The target was an organic solvent tolerance-like N-terminal domain-containing protein from Acidobacteriota. Its site comprised a β-strand with backbone groups available for pairing, the adjoining sheet surface and nearby loops.

Target sequence: MDRVLRILMVLLAACPLHALKARPASDDIEDITGKYHFLSADDKLAILEEEGKLKGYIDVYQGEEESDVVLSYPIALGWRKKDHVEFKTGKIHQKYYRFTGAAERGSGHEQADPDYLRLVGDLEIVTVRGGGQEAVERRRVVFKSMGKSEGAEGE

Starting sequence of the 68-residue minibinder: QSLVERIFDKIKDYYLSGGSIEDLAEYLEKNDEKEEEIEKKIKKDGDYYEIYVRHKGRTYKLVISKDD

A model of the two together, with the target as the first chain:
Amino acid sequence: MDRVLRILMVLLAACPLHALKARPASDDIEDITGKYHFLSADDKLAILEEEGKLKGYIDVYQGEEESDVVLSYPIALGWRKKDHVEFKTGKIHQKYYRFTGAAERGSGHEQADPDYLRLVGDLEIVTVRGGGQEAVERRRVVFKSMGKSEGAEGE
Amino acid sequence: QSLVERIFDKIKDYYLSGGSIEDLAEYLEKNDEKEEEIEKKIKKDGDYYEIYVRHKGRTYKLVISKDD
Repeated sequence: MDRVLRILMVLLAACPLHALKARPASDDIEDITGKYHFLSADDKLAILEEEGKLKGYIDVYQGEEESDVVLSYPIALGWRKKDHVEFKTGKIHQKYYRFTGAAERGSGHEQADPDYLRLVGDLEIVTVRGGGQEAVERRRVVFKSMGKSEGAEGE
Repeated sequence: QSLVERIFDKIKDYYLSGGSIEDLAEYLEKNDEKEEEIEKKIKKDGDYYEIYVRHKGRTYKLVISKDD
């Protein structure tokens, strides 16, 4: 009887610590509000988080010779729970974005630093066709938060 | 930040806070102190709004998808 209890205590001490360590980083992220780099150098993802609900925009620049055009896709539905992040946007020209992934700490040390936060996961680029059919292009992405100087560099 | 970028940011913040694009012209009139050489036009087109700002001979276009 006593030897079985000693064996179990040793096994519990060795195994559970590694298993319990599987989910540490998400508990440190309290807020993902910020601006993030999107797909191209000029494109941006802006997020405002309020009690786990996400608002904001994806700005896609369509630069042309004689005019500047910005397509701003508002987040129509979005949420975060711990590290898990999901959102989808409204439609422009039968196209919208959908993201599923996780928030992570990046290489930045403070919120003002570039790459303080990352959104890592799958981006779906959805085209709605006649009859309501959806064509989906899926990409693995890492959206890195902009630093304070990066957010101001255009100015 | 350019004047046009500030106007577009103001429009996006208004919309983000729950503001109606149908009321945007009134919102901008009330909250726009003095906008020299700024002409604004709002066009509704299917699933989105097109907002045109003309400043010093250049035209800038913001397209915002509709909620719902």

All structures and binding outcomes described here came from computation, with none measured experimentally.

In the starting model, binder strand 2 paired with the target through backbone hydrogen bonds from K61, V63 and A65's forerunner S65 to target D68, V70 and S72. On binder helix 1, K12, Y15 and L16 gathered around target Y57, while Y48 of binder strand 1 met target I92 and H93. Each round introduced one binder mutation into the current lead, the best design up to that point.

Round 1 tested S65H, and predicted affinity was much lower. The serine, on strand 2, had hydrogen-bonded through its backbone to target S72 and nestled among target P74, G90, K91 and I92. With histidine the binder could not be placed reliably, suggesting that the ring did not fit this recess.

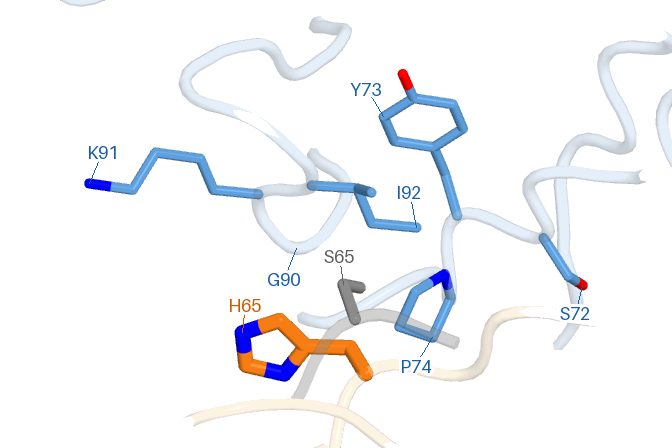
S65H near target S72, P74, G90, K91 and I92, with the old side chain in gray, the new one in orange and target residues in blue. These views use one predicted model apiece and draw its polar contacts as dashes; the text follows the consensus of the predictions, so the two can differ.

In round 2, K12L on helix 1 also gave a much lower predicted affinity. The lysine had rested against target Y57, made a backbone hydrogen bond with it and formed a salt bridge with target D59. The variant had no dependable binding mode, plausibly because leucine lacks the charge and reach to pair with the aspartate.

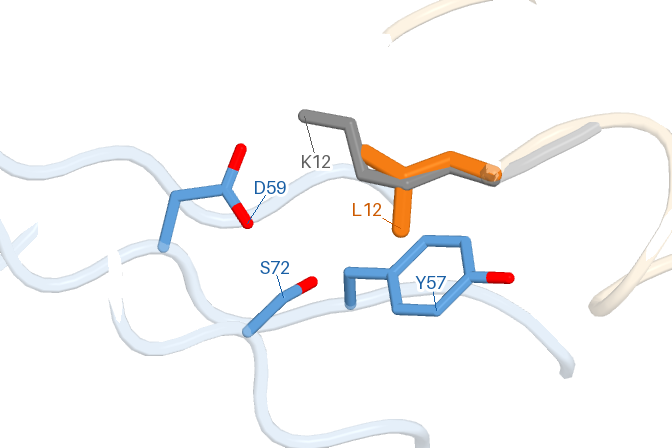
K12L, laid onto the earlier design's pose, with target Y57, D59 and S72.

Round 3 introduced the loop mutation D47L, which lowered predicted affinity. The aspartate had only grazed target K91 and Q94, yet its replacement left the complex uncertain. An acidic side chain may suit these polar neighbours better, although such faint contacts explained little.

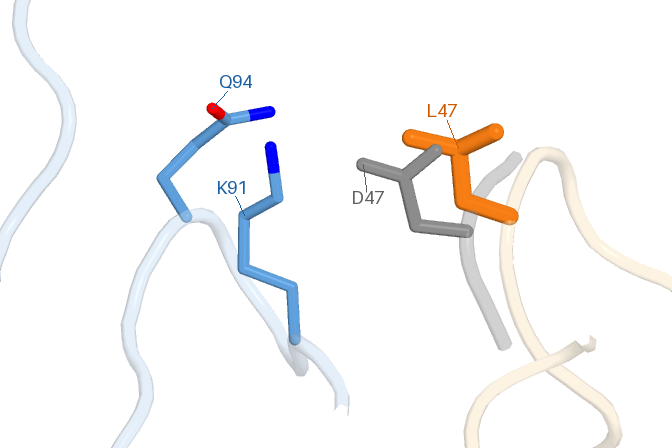
D47L beside target K91 and Q94.

With S65Y in round 4, predicted affinity was lower than for the starting design. Serine's contacts around target P74 and I92 gave way to a model with no clear binding arrangement, again consistent with too little room for a ring.

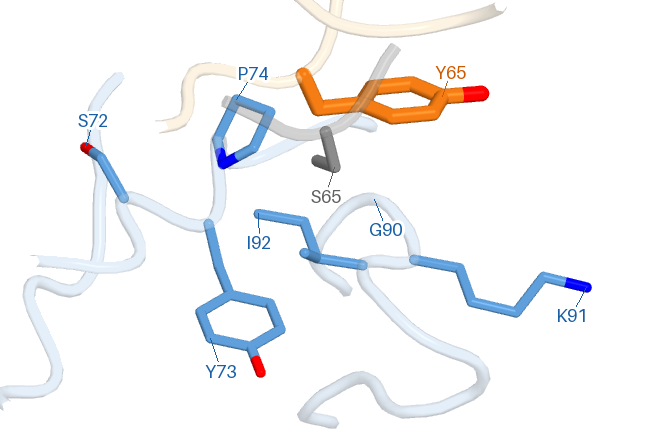
S65Y among target S72, P74, G90, K91 and I92.

K61A, on strand 2, lowered predicted affinity in round 5. Alanine kept the backbone bonds to target D68 and V70 and the contact with target V69. Elsewhere, binder L16 reached target G56, but binder K12 lost its hydrogen bond to target Y57 and binder Y48 moved off target I92. Shortening the side chain may have altered how the binder was seated.

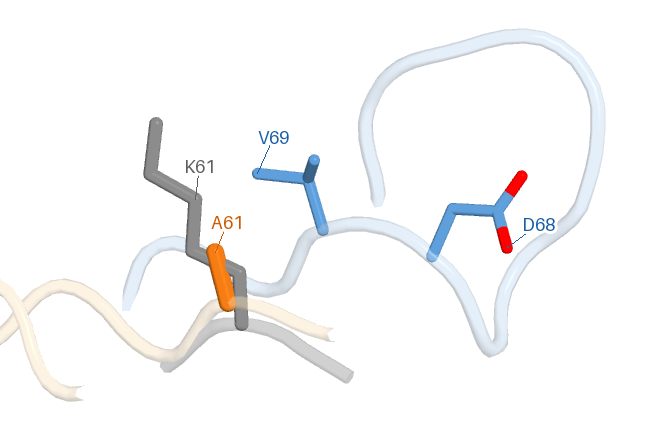
K61A next to target D68 and V69.

Round 6 tried L62F on the same strand, and predicted affinity came out lower. Leucine had lain against target V70, whereas phenylalanine yielded no trustworthy placement. The larger, rigid ring possibly interfered with strand pairing. The starting design remained the current lead.

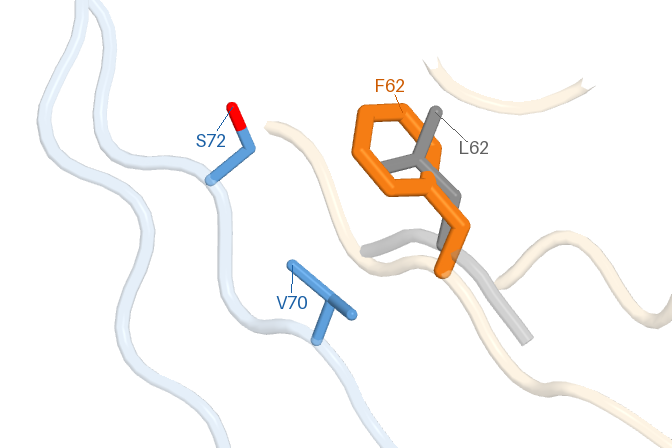
L62F with target V70 and S72.

In round 7, the loop mutation D67L gave a higher predicted affinity and was carried forward. Aspartate had scarcely reached target P74, while leucine settled against it, presumably a better match for the nonpolar proline ring. Binder D47 gained a salt bridge to target K91, and binder L16 and I64 gained contacts with target P74 and S72, respectively. Lost were the hydrogen bond from binder K12 to target Y57 and the contacts of binder L16 with target K55 and binder S65 with target P74.

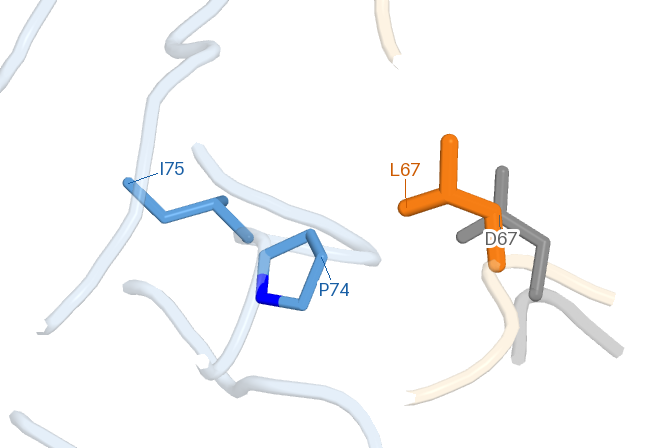
D67L beside target P74 and I75.

Round 8 added S65V, leaving predicted affinity essentially unchanged. Valine still touched target G90 and I92 and picked up P74, but gave up target K91 and the backbone bond to target S72. The new contacts of binder L16, D47 and I64 also disappeared. Added nonpolar contact may have offset these losses, and the mutation was not kept.

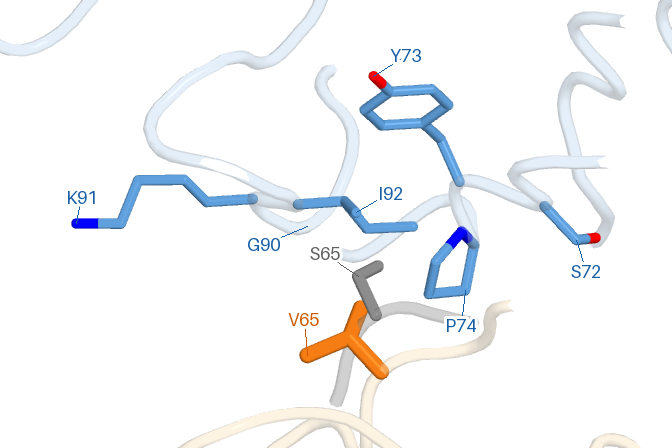
S65V among target S72, P74, G90, K91 and I92.

For S65A in round 9, predicted affinity was higher, and the mutation joined D67L in the current lead. Alanine made the same backbone bond to target S72 and touched the same target residues, G90, K91 and I92, so the contacts alone did not explain the gain. A methyl group may fit this recess without the cost of burying a hydroxyl.

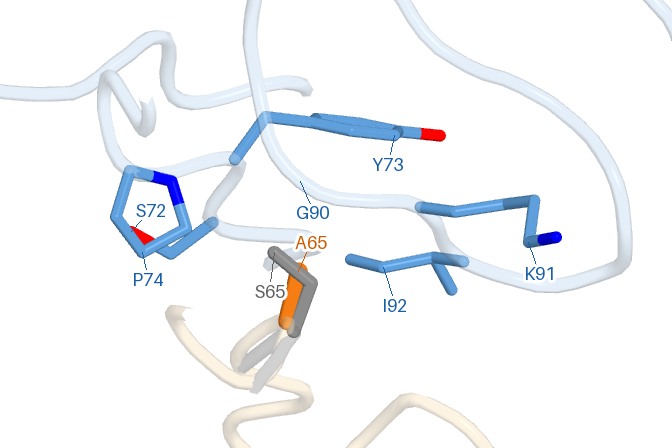
S65A among target S72, P74, G90, K91 and I92.

Round 10 enlarged that residue with A65I, and predicted affinity was lower. Isoleucine touched target P74 and I92 but lost target G90, K91 and the backbone bond to S72. Binder D47 lost its salt bridge, and binder I64 parted from target S72 and P74. The branched side chain probably pushed this end of the strand away.

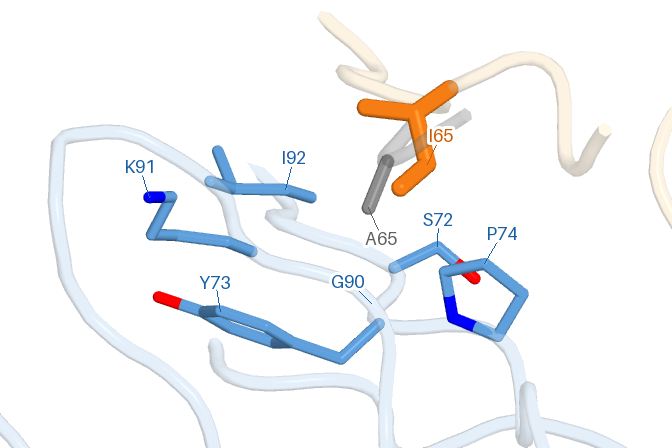
A65I among target S72, P74, G90, K91 and I92.

In round 11, I64F on strand 2 resulted in lower predicted affinity. Both side chains lay against target S72 and P74, and binder A65 gained a contact with that proline. The contacts offered no clear reason for the decline.

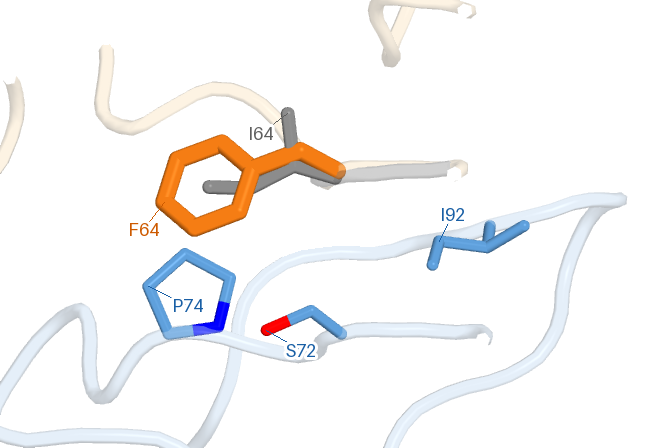
I64F with target S72, P74 and I92.

L16I, on helix 1, gave a higher predicted affinity in round 12 and was retained. Like the leucine in the current lead, isoleucine sat against target G56 and Y57. Nearby, binder K12 gained contact with target S72 and binder Y15 with target P74, suggesting that the different branching let the helix settle more favorably.

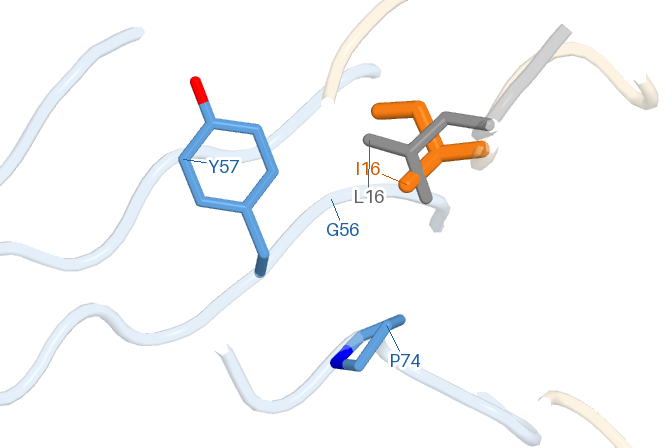
L16I near target G56, Y57 and P74.

Round 13 repeated I64F, now alongside L16I, and predicted affinity was again lower. This time phenylalanine kept target S72 but lost the contact that isoleucine had made with target P74. Since the earlier variant had kept both, a poorer shape match seemed a likelier shared cause than this loss alone.

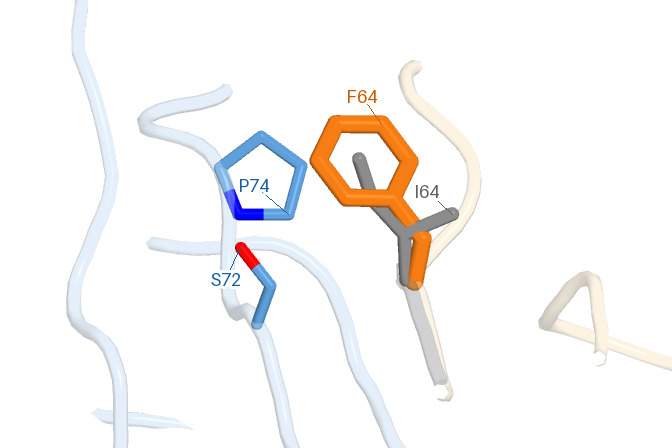
I64F with target S72 and P74.

Round 14 placed E5N on helix 1, with little effect on predicted affinity. Glutamate had no persistent partner, and asparagine merely brushed target E153 and E155, as might be expected of a peripheral position. The mutation was not adopted.

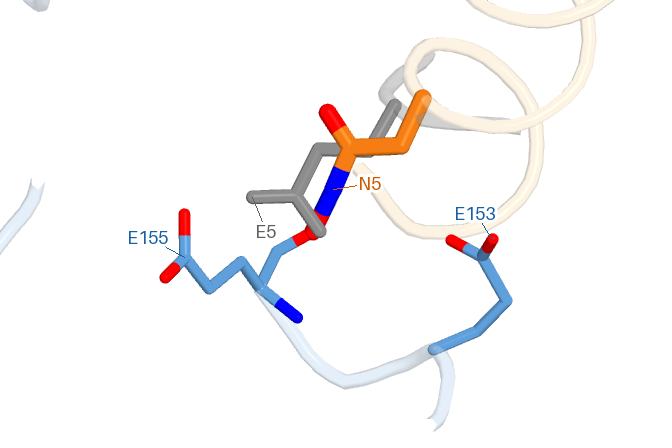
E5N near target E153 and E155.

After D47E in round 15, predicted affinity was about the same, and aspartate stayed. Either acid lay against target K91 and formed a salt bridge with it. Together with D47L, this suggested that charge or polarity mattered more than length in this loop.

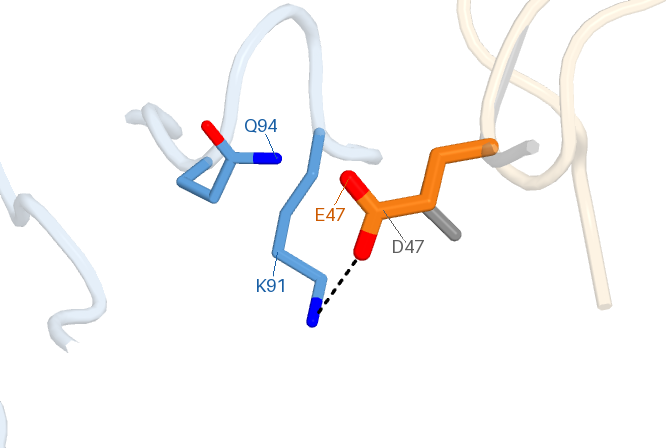
D47E beside target K91 and Q94.

Round 16 tested A65W, for which predicted affinity was much lower. Alanine had fitted against target G90, K91 and I92 while pairing with target S72, but no reliable complex emerged with tryptophan. Its indole ring was probably too large for the space.

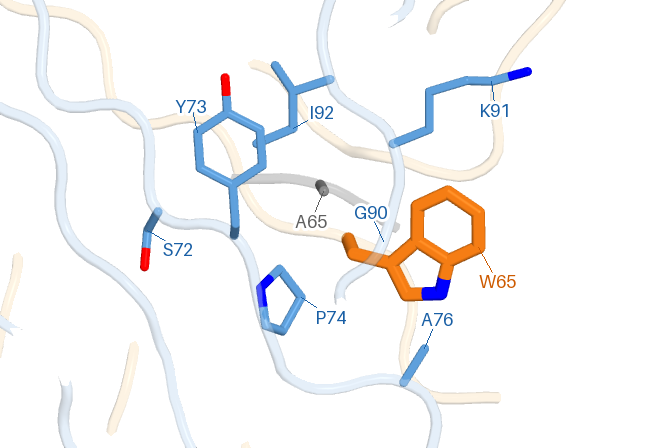
A65W among target S72, P74, A76, G90, K91 and I92.

The charge reversal E37K left predicted affinity similar in round 17 and was set aside. Neither residue at this loop position made lasting contact with the target, which likely accounted for the indifference to charge.

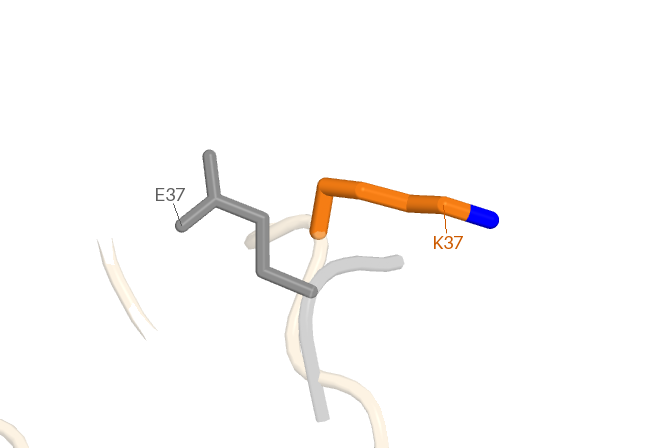
E37K, with no target residue close enough to be drawn.

In round 18, K61L produced no appreciable change in predicted affinity and was not retained. Leucine preserved the backbone bonds to target D68 and V70 and the contact with target V69, while binder Q1 gained a contact with target G154. The positive charge therefore appeared dispensable.

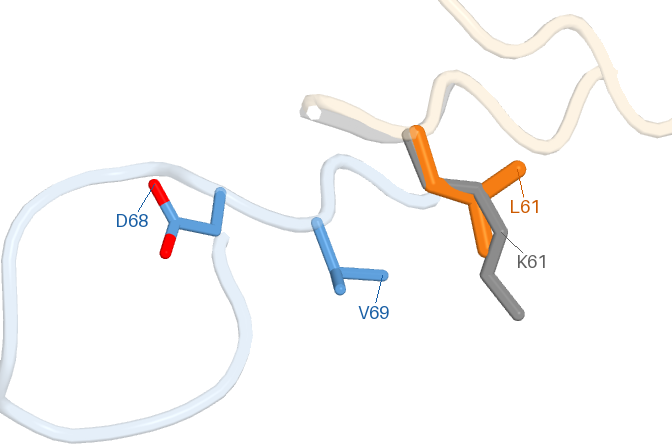
K61L next to target D68 and V69.

Round 19 tried K61F, and predicted affinity was again comparable to that of the current lead, which kept its lysine. The same backbone bonds and contact with target V69 persisted, and binder Y60 shifted from target S67 to D68. With alanine the only substitution disfavored here, the position seemed to need some bulk more than a particular chemistry.

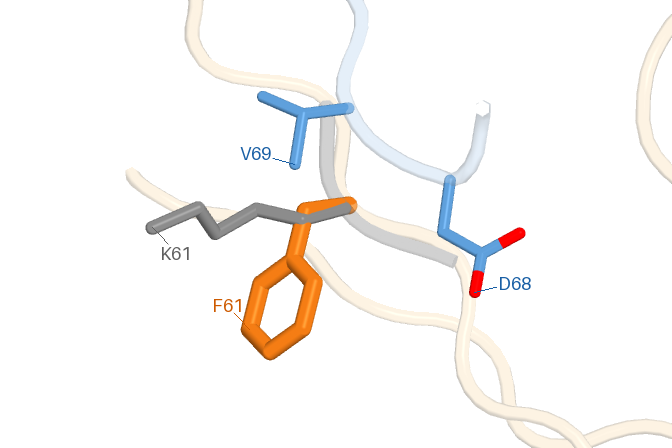
K61F next to target D68 and V69.

The best design overall was that of round 12, combining L16I, S65A and D67L. Its predicted affinity was much higher than that of the starting design, and its interface was modelled with confidence.

Final sequence: QSLVERIFDKIKDYYISGGSIEDLAEYLEKNDEKEEEIEKKIKKDGDYYEIYVRHKGRTYKLVIAKLD

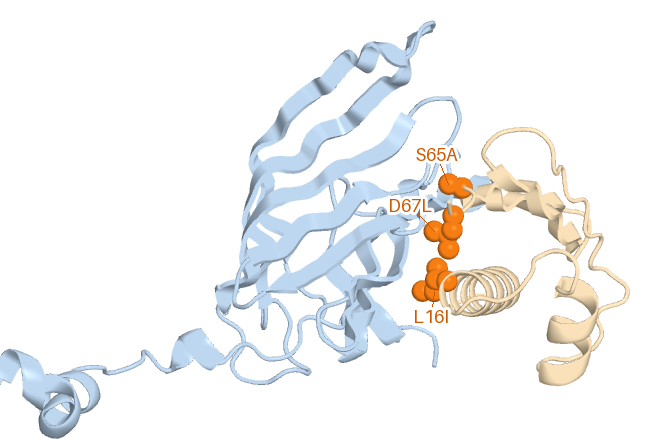
The final complex, with the target in pale blue, the binder in pale orange and the side chains changed by L16I, S65A and D67L as orange spheres.

The predictions favored a binder whose strand paired with target D68, V70 and S72 through the backbone of positions 61, 63 and 65. Binder position 61 accepted lysine, leucine or phenylalanine, while L62 and I64 were preferred to phenylalanine against target V70 and P74. At binder position 65, facing target G90, K91 and I92, alanine did best, with serine and valine tolerated. Aliphatic side chains were favored on the flanks, with binder I16 against target G56 and Y57 and binder L67 against target P74 and A76.

The favored polar contacts were a lysine at binder position 12 opposite target D59 and either acid at position 47 opposite target K91. The final model also placed binder Y15 on target P74, Y48 on target I92 and H93, V63 on target L71 and I92, and R58 in a salt bridge with target D68, although these positions were never varied. The predictions argued against leucine in place of the charges at binder positions 12 and 47, alanine at 61, phenylalanine at 62 or 64, and isoleucine or, above all, an aromatic ring at 65.